Engineer: What is the target?

Analyst: A cystatin-B-like protein from Anura, the frogs and toads; the sequence may be one domain of it. Cystatins are best known as inhibitors of cysteine proteases.
Target sequence: MAMVGGLGKSKPADEALQTLCDQVRPEVEAREGRTFSTFTAVECKTQVVSGTNYFIKVQVSDDEFIHVRVHKALPHEQGKLTLSACQGGKTKQDEILHF

Engineer: The binder is an antibody Fv, numbered sequentially along each chain, with H: for heavy and L: for light.
Starting sequences: VH: EVQLVESGGGLVQPGGSLRLSCAASGFTSDIDNTHWVRQAPGKGLEWVASIFHPVNYKSYADSVKGRFTISADTSKNTAYLQMNSLRAEDTAVYYCARYGQLKDGRSTNAFDYWGQGTLVTVSS VL: DIQMTQSPSSLSASVGDRVTITCRASQSYSNYLAWYQQKPGKAPKLLIYSASTLQSGVPSRFSGSRSGTDFTLTISSLQPEDFATYYCQQKESSLYTFGQGTKVEIK

Computed backbone of the complex, before any changes:
Amino acid sequence: MAMVGGLGKSKPADEALQTLCDQVRPEVEAREGRTFSTFTAVECKTQVVSGTNYFIKVQVSDDEFIHVRVHKALPHEQGKLTLSACQGGKTKQDEILHF
Amino acid sequence: EVQLVESGGGLVQPGGSLRLSCAASGFTSDIDNTHWVRQAPGKGLEWVASIFHPVNYKSYADSVKGRFTISADTSKNTAYLQMNSLRAEDTAVYYCARYGQLKDGRSTNAFDYWGQGTLVTVSS
Amino acid sequence: DIQMTQSPSSLSASVGDRVTITCRASQSYSNYLAWYQQKPGKAPKLLIYSASTLQSGVPSRFSGSRSGTDFTLTISSLQPEDFATYYCQQKESSLYTFGQGTKVEIK
């Protein structure tokens, strides 16, 4: 079984995660069909695959959150970022789950 | 107050082309996210295409990809659907619809205003 | 691609009846499901968005709910103006899929 790593423990976002989020922000806005005034990463879980999957809770307003999955490729692929999925309509209390 | 008016429908032969227009009035930001939905006679609704104008992002149903092109002209507050290589199965009433936005900037993620439709008939 | 299976395809009911219509999504990553009412010769009208939120101006006898990939529209007490065709619609990413429709007819 070519098993990838399990979903890691949730960690607070840092500047590196925010930089990663900022790079995929335009595609998130396109998929959601609107622009955001706020796009702040607040926490994430990671999964080891061929590269890393980042499951990120992003705050887009005082009480609105979006869960975003981003794949970061291995270093020999220059760590290319790919927006894999978005789940809108989340709250602060919604736990990041595998999607 | 909020109105969407479709035009440009008509009778066309297979292989022909038509351009549909969706003119919006009573708002200016609402053409930012415009959709086309069609309904063949006696059939259900089928989403066709969308444009999210702020980043010029377009999306198409597989059934029309490569044949239809959606566009918008904000100076005229109008969206367009260019339909090429038309087939009999493209016969339908074509609605334009607004992607809903709430006062606080959130989205309904649904279509809250619709035009009354324009009929396209593709027949020999 | 997401497929929406809407059931039943038609039903007959009397004024005052409780009516339930179900849409099942083949997959769903979001709560972006809407319900529309359409009368002959008219454009669809939005009833419910985000699975369970009532659109402004829609009577409270309409309600929506979700259990996993199963979405339900309920009309608690059918009125004469509710005889129409109902559609669900799922949004996933930038793709939109309608159910096949449920025609609600007078018994």
Where is the site?

Analyst: It combines a helix end (Pro26, Glu29 to Glu32), the loop after it (Gly33 to Thr35), a strand (Ser84 to Gln87) and the turn that follows (Gly88 to Lys90), with Asp63 and Glu64 nearby. Charges of both signs sit close together. Every structure and outcome here is computed; nothing has been measured.

Engineer: The first design puts lysine in place of H:Asn33, in the first heavy loop. What does the asparagine touch?

Analyst: Nothing that can be named, because the starting design has no reliable modelled pose. The swap is predicted to bind worse, so the start remains the current lead. The lysine has no dependable pose either, so contacts can't explain the drop.

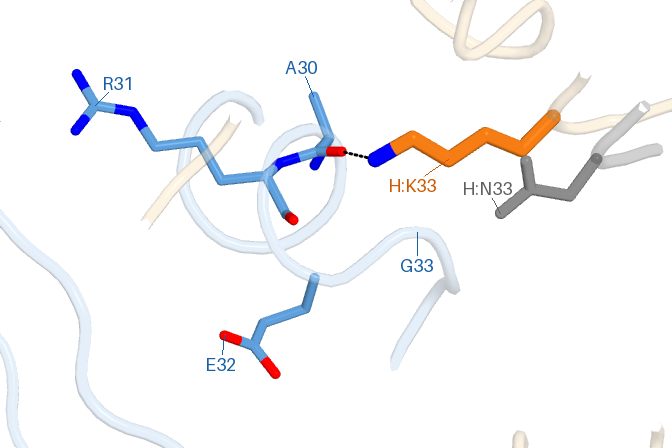
Lysine in place of H:Asn33, with the old side chain gray, the new one orange and target residues Ala30, Arg31, Glu32 and Gly33 blue. Only one of the repeated predictions is pictured each time, with dashes for its possible hydrogen bonds; the discussion ignores those that don't recur across predictions.

Engineer: Next, arginine in place of H:Phe52, in the second heavy loop, with arginine in place of L:Tyr29, in the first light loop.

Analyst: The old contacts are still undefined. This design is inferior by the score and is dropped. With no trustworthy pose before or after, neither arginine can be singled out.

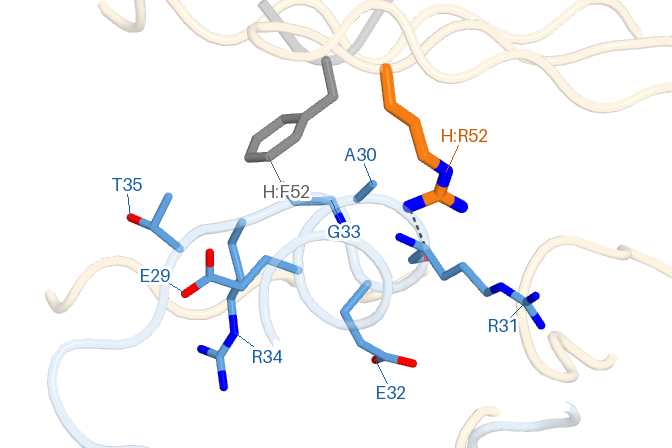
Arginine in place of H:Phe52, near target residues Glu29 to Thr35.

Engineer: What about glycine in place of H:Phe52, with alanine in place of H:Ser107 in the third heavy loop?

Analyst: Again there is no settled starting contact to compare. The pair underperforms in silico, and the lead stands. Both swaps remove side-chain atoms, but the model doesn't show what that costs.

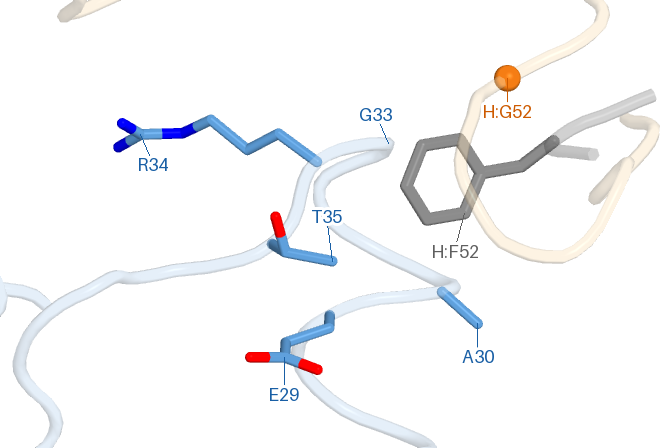
Glycine in place of H:Phe52, near target residues Glu29, Ala30, Gly33, Arg34 and Thr35.

Engineer: Now two light-chain swaps: asparagine in place of L:Ser28, in the first loop, and aspartate in place of L:Ser93, in the third.

Analyst: Neither serine has a defined contact. The design is predicted to bind far better and becomes the current lead. L:Asp93 now forms a salt bridge with target Arg31 and hydrogen-bonds to the backbone of Cys86, while the backbone of L:Asn28 hydrogen-bonds to Gln87. Opposite charges probably help at L:93, though the two swaps aren't separated.

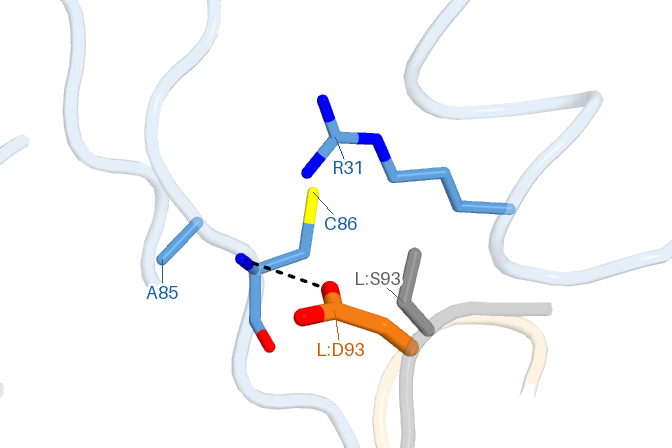
Aspartate in place of L:Ser93, near target residues Arg31, Ala85 and Cys86.

Engineer: With that pose, what does H:Phe52 do? The design has serine in its place, plus aspartate in place of H:Gly105 in the third heavy loop.

Analyst: H:Phe52 lies against target Gly33, Arg34 and Thr35; H:Gly105 has no steady contact. The modelled interaction gets weaker, and the lead is kept. H:Ser52 reaches only Ala30, the pose shifts, and L:Asn28 loses its bond to Gln87. Serine's small size likely gives up nonpolar contact, but H:Asp105 may contribute too.

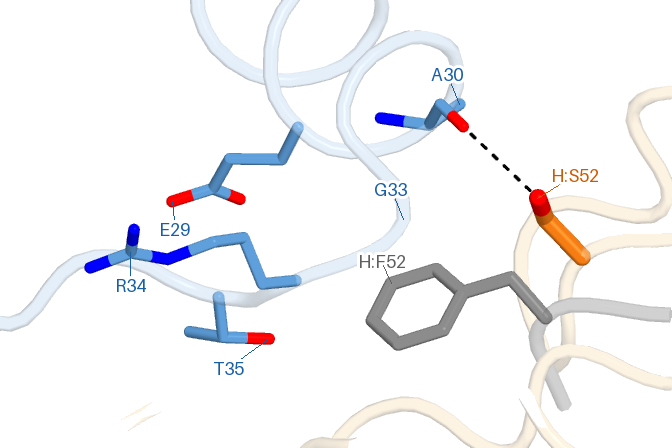
Serine in place of H:Phe52, near target residues Glu29, Ala30, Gly33, Arg34 and Thr35.

Engineer: Then leucine in place of H:Val55, in the second heavy loop, and asparagine in place of L:Asp93.

Analyst: The valine rests on target Ala30, and the aspartate holds Arg31 and the Cys86 backbone. Together the swaps are expected to hurt, so neither is carried forward. H:Leu55 adds contact with Glu29, and L:Asn93 keeps hydrogen bonds to Arg31 and Cys86. What goes is the salt bridge, a plausible reason for the loss.

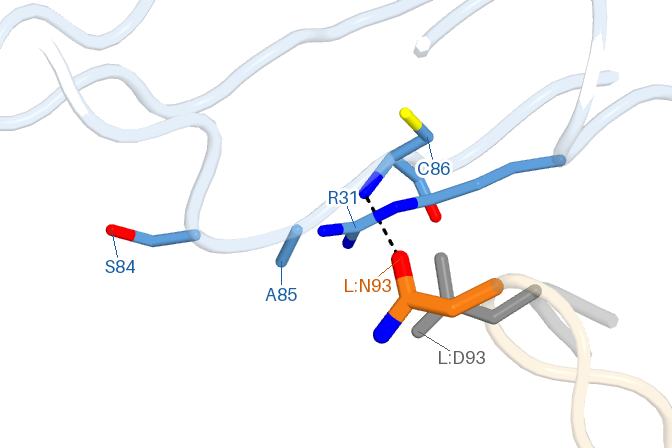
Asparagine in place of L:Asp93, near target residues Arg31, Ser84, Ala85 and Cys86.

Engineer: Histidine in place of H:Phe52 keeps a ring there. It comes with methionine in place of H:Tyr57, in the same loop.

Analyst: The phenylalanine covers target Gly33, Arg34 and Thr35, and the tyrosine sits on Ala30. This design is predicted to bind worse and is set aside. H:His52 keeps only Gly33, while H:Met57 still meets Ala30. The more polar ring may suit this surface less well, but the pair can't be split.

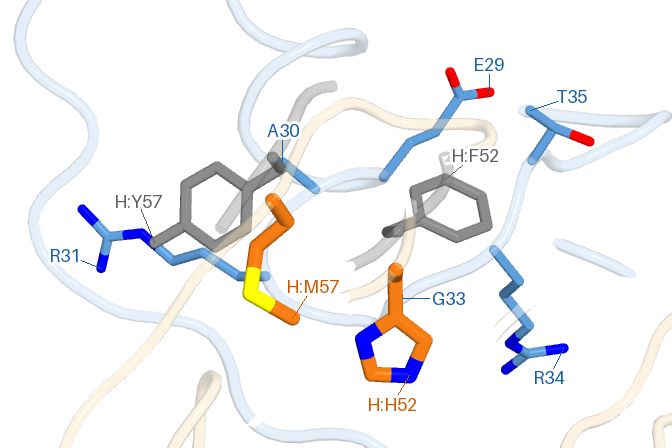
Histidine in place of H:Phe52 and methionine in place of H:Tyr57, near target residues Glu29, Ala30, Arg31, Gly33, Arg34 and Thr35.

Engineer: Two more histidines, in place of L:Asn31 in the first light loop and L:Ser94 in the third?

Analyst: The old residues make only slight contacts: L:Asn31 with target Gly88 and Gly89, L:Ser94 with Arg31. The score is essentially level, and the lead stays. L:His31 gains a hydrogen bond to the Gly89 backbone, yet no net benefit is predicted; L:His94 changes little.

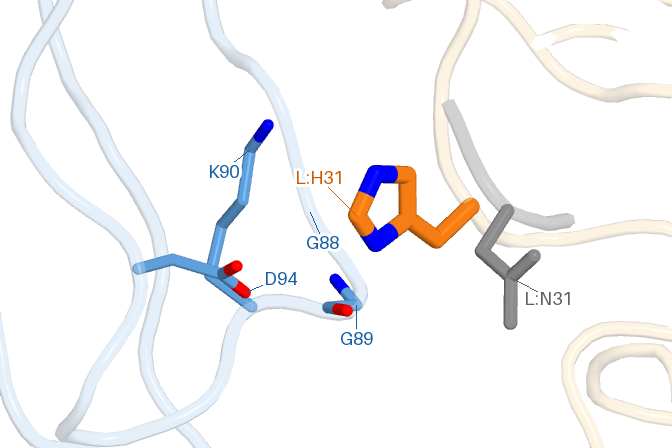
Histidine in place of L:Asn31, near target residues Gly88, Gly89, Lys90 and Asp94.

Engineer: Tyrosine in place of H:Val55, on its own?

Analyst: The valine touches only target Ala30. The tyrosine outperforms it in silico and is the new current lead. It packs against Pro26, Glu29 and Ala30 and hydrogen-bonds to Glu29. A larger side chain that is both aromatic and polar probably explains the gain, even though H:Asn33 loses its bond to the Gly33 backbone.

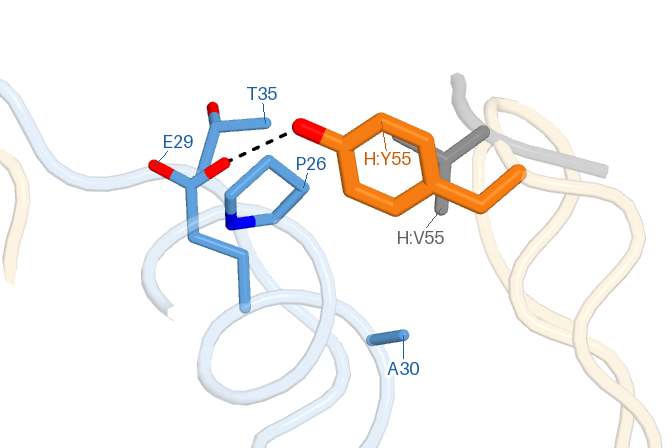
Tyrosine in place of H:Val55, near target residues Pro26, Glu29, Ala30 and Thr35.

Engineer: Histidine in place of L:Tyr32, in the first light loop, is also a single swap.

Analyst: That tyrosine is busy: it hydrogen-bonds to target Glu32, Arg34 and the Gly89 backbone, and packs on Glu32, Gly88 and Gly89. The histidine is inferior by the score, so the tyrosine remains. Only packing on Gly88 is left, and the smaller ring likely cannot replace the rest.

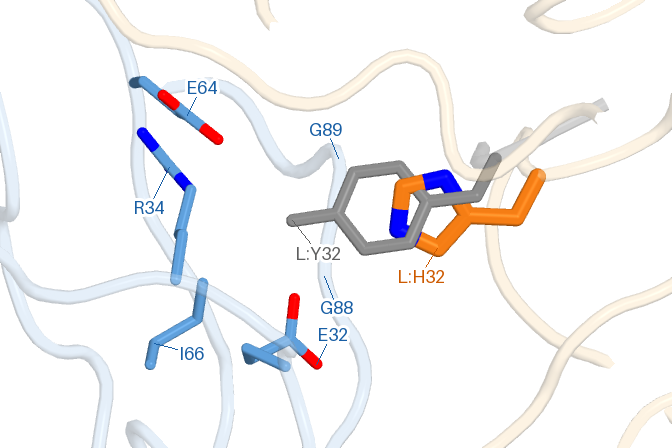
Histidine in place of L:Tyr32, near target residues Glu32, Arg34, Glu64, Ile66, Gly88 and Gly89.

Engineer: Next, threonine in place of L:Ser30, in that loop, with serine in place of L:Asp93.

Analyst: L:Ser30 packs on target Gln87 and Gly88, and L:Asp93 pairs with Arg31. The modelled interaction gets weaker, and the lead is unchanged. L:Thr30 and L:Ser93 keep only faint contacts, and several neighbouring bonds vanish. Losing the negative charge opposite Arg31 is a likely factor, though the threonine may share the blame.

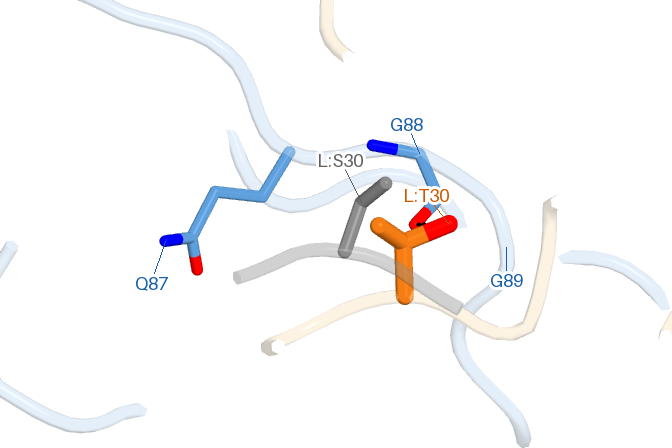
Threonine in place of L:Ser30, near target residues Gln87, Gly88 and Gly89.

Engineer: Does H:Tyr57 need its hydroxyl? This design has phenylalanine in its place.

Analyst: The tyrosine packs on target Ala30 and Arg31. The outcome is a near tie, so the tyrosine is retained. The phenylalanine makes the same two contacts, which suggests the ring matters more than the hydroxyl.

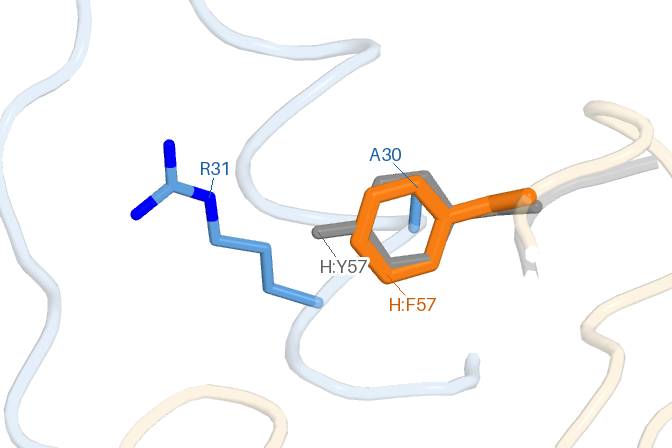
Phenylalanine in place of H:Tyr57, near target residues Ala30 and Arg31.

Engineer: Arginine in place of H:Phe52 returns, now with histidine in place of H:Tyr99 in the third heavy loop.

Analyst: The phenylalanine covers target Ala30, Gly33, Arg34 and Thr35; H:Tyr99 just grazes Glu32. The design is predicted to bind far worse and is rejected, with no dependable pose left. A positive charge near Arg34 and Arg31 is a plausible problem, but H:His99 is not ruled out.

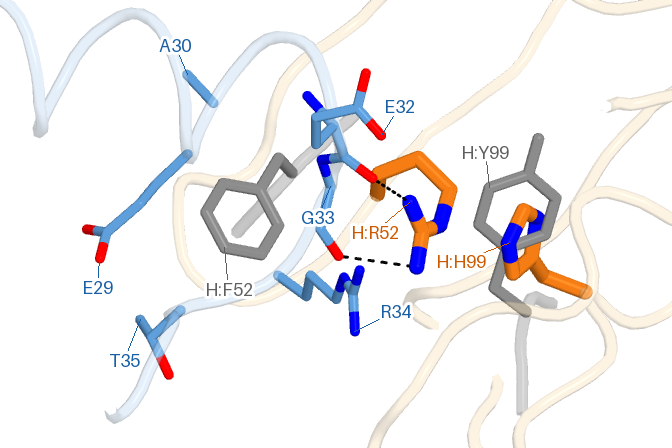
Arginine in place of H:Phe52 and histidine in place of H:Tyr99, near target residues Glu29, Ala30, Glu32, Gly33, Arg34 and Thr35.

Engineer: And leucine in place of H:Tyr57, with threonine in place of H:Arg106 in the third heavy loop?

Analyst: The tyrosine packs on target Ala30 and Arg31, and H:Arg106 forms a salt bridge with Asp63. The pair underperforms in silico, and the lead holds. H:Leu57 keeps Ala30 only, and the uncharged threonine cannot form the salt bridge. Either loss could matter.

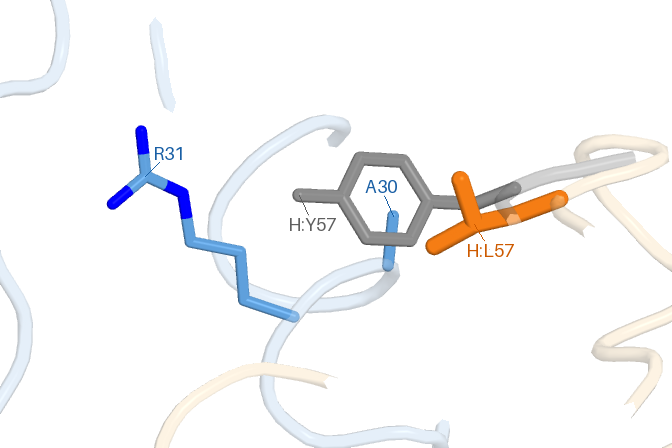
Leucine in place of H:Tyr57, near target residues Ala30 and Arg31.

Engineer: Now aspartate in place of H:Tyr99 and serine in place of L:Tyr29.

Analyst: Both tyrosines make marginal contacts, with target Glu32 and Gln87 respectively. The design is far superior by the score, and both swaps enter the current lead. H:Asp99 has no steady contact; the backbone of L:Ser29 hydrogen-bonds to Lys90. H:Asn33 regains its bond to the Gly33 backbone. These modest changes don't fully explain so large a gain, nor show which swap drives it.

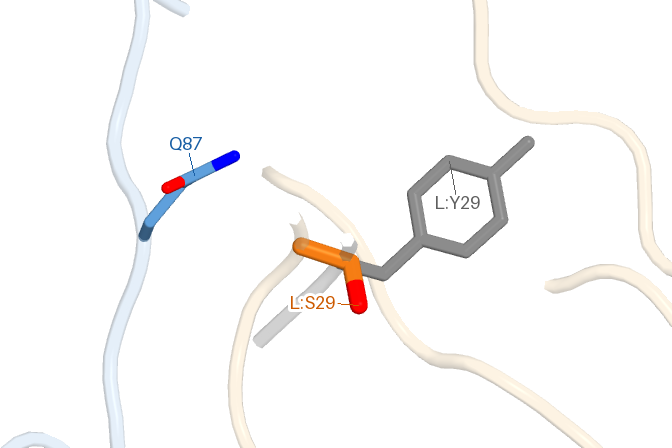
Serine in place of L:Tyr29, near target residue Gln87.

Engineer: Phenylalanine in place of H:Asn33, with histidine in place of H:Tyr57?

Analyst: H:Asn33 packs on target Gly33 and hydrogen-bonds to its backbone, while H:Tyr57 covers Ala30 and Arg31. The design is predicted to bind far worse, so neither swap is kept. H:Phe33 still packs on Gly33, but its nonpolar side chain cannot make that hydrogen bond. H:His57 retains only Ala30, so the blame may be shared.

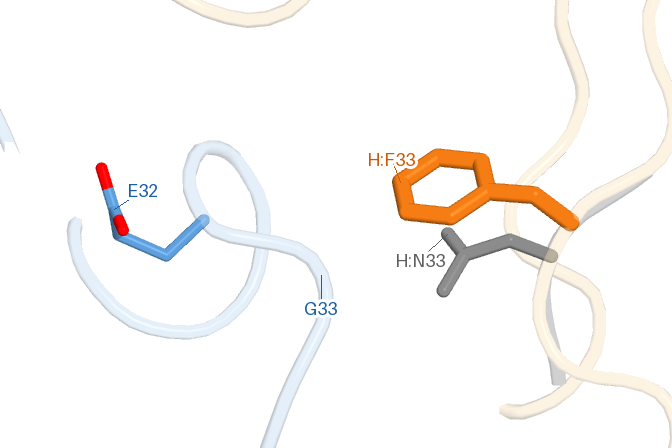
Phenylalanine in place of H:Asn33, near target residues Glu32 and Gly33.

Engineer: Isoleucine in place of L:Ser29, with aspartate in place of L:Glu92 in the third light loop?

Analyst: The serine's backbone bonds to target Lys90, and L:Glu92 both packs on and hydrogen-bonds to Gln87. Together the swaps are expected to hurt badly, and the lead survives. L:Ile29 only skims Gln87 and Lys90, while L:Asp92 has no steady contact. Aspartate is shorter, which may cost the Gln87 contact, but the isoleucine is not cleared.

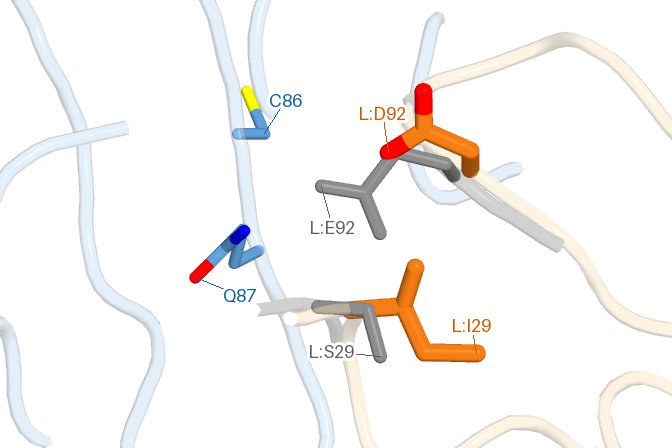
Isoleucine in place of L:Ser29 and aspartate in place of L:Glu92, near target residues Cys86 and Gln87.

Engineer: Which design is the overall best?

Analyst: The one with H:Tyr55, H:Asp99, L:Asn28, L:Ser29 and L:Asp93. It is predicted to bind far better than the start, and its modelled pose is now confident. Whether it really binds is unknown.
Final sequences: VH: EVQLVESGGGLVQPGGSLRLSCAASGFTSDIDNTHWVRQAPGKGLEWVASIFHPYNYKSYADSVKGRFTISADTSKNTAYLQMNSLRAEDTAVYYCARDGQLKDGRSTNAFDYWGQGTLVTVSS VL: DIQMTQSPSSLSASVGDRVTITCRASQNSSNYLAWYQQKPGKAPKLLIYSASTLQSGVPSRFSGSRSGTDFTLTISSLQPEDFATYYCQQKEDSLYTFGQGTKVEIK

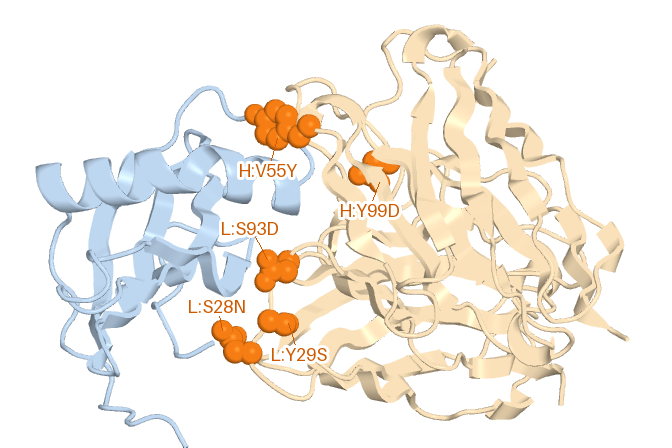
The whole final complex, with the target pale blue, the binder pale orange and the side chains that differ from the start shown as orange spheres.

Engineer: So what does this target want from a binder?

Analyst: On the heavy chain, the predictions favor a broad, nonpolar aromatic at H:52 over Ala30, Gly33 and Arg34. Glycine, serine, histidine and arginine all score worse there, though always alongside another swap. Tyrosine at H:55 has the clearest support, since it was tested alone. At H:57 an aromatic ring looks best: phenylalanine matches tyrosine, while methionine, leucine and histidine appear only in weaker pairs. Asparagine suits H:33, where lysine alone scores worse, and arginine at H:106 can pair with Asp63.

On the light chain, L:Tyr32 is well supported by a single swap. A negative charge at L:93 suits Arg31; asparagine and serine there both belong to losing pairs. Glutamate at L:92 seems to fit Gln87, and small polar residues at L:28 and L:29 accompany backbone bonds to Gln87 and Lys90, with their separate effects unresolved.

What to avoid, on these predictions, is arginine at H:52, loss of the charge at L:93, and trimming the aromatic contacts around Ala30. L:31 and L:94 look more tolerant, at least of histidine.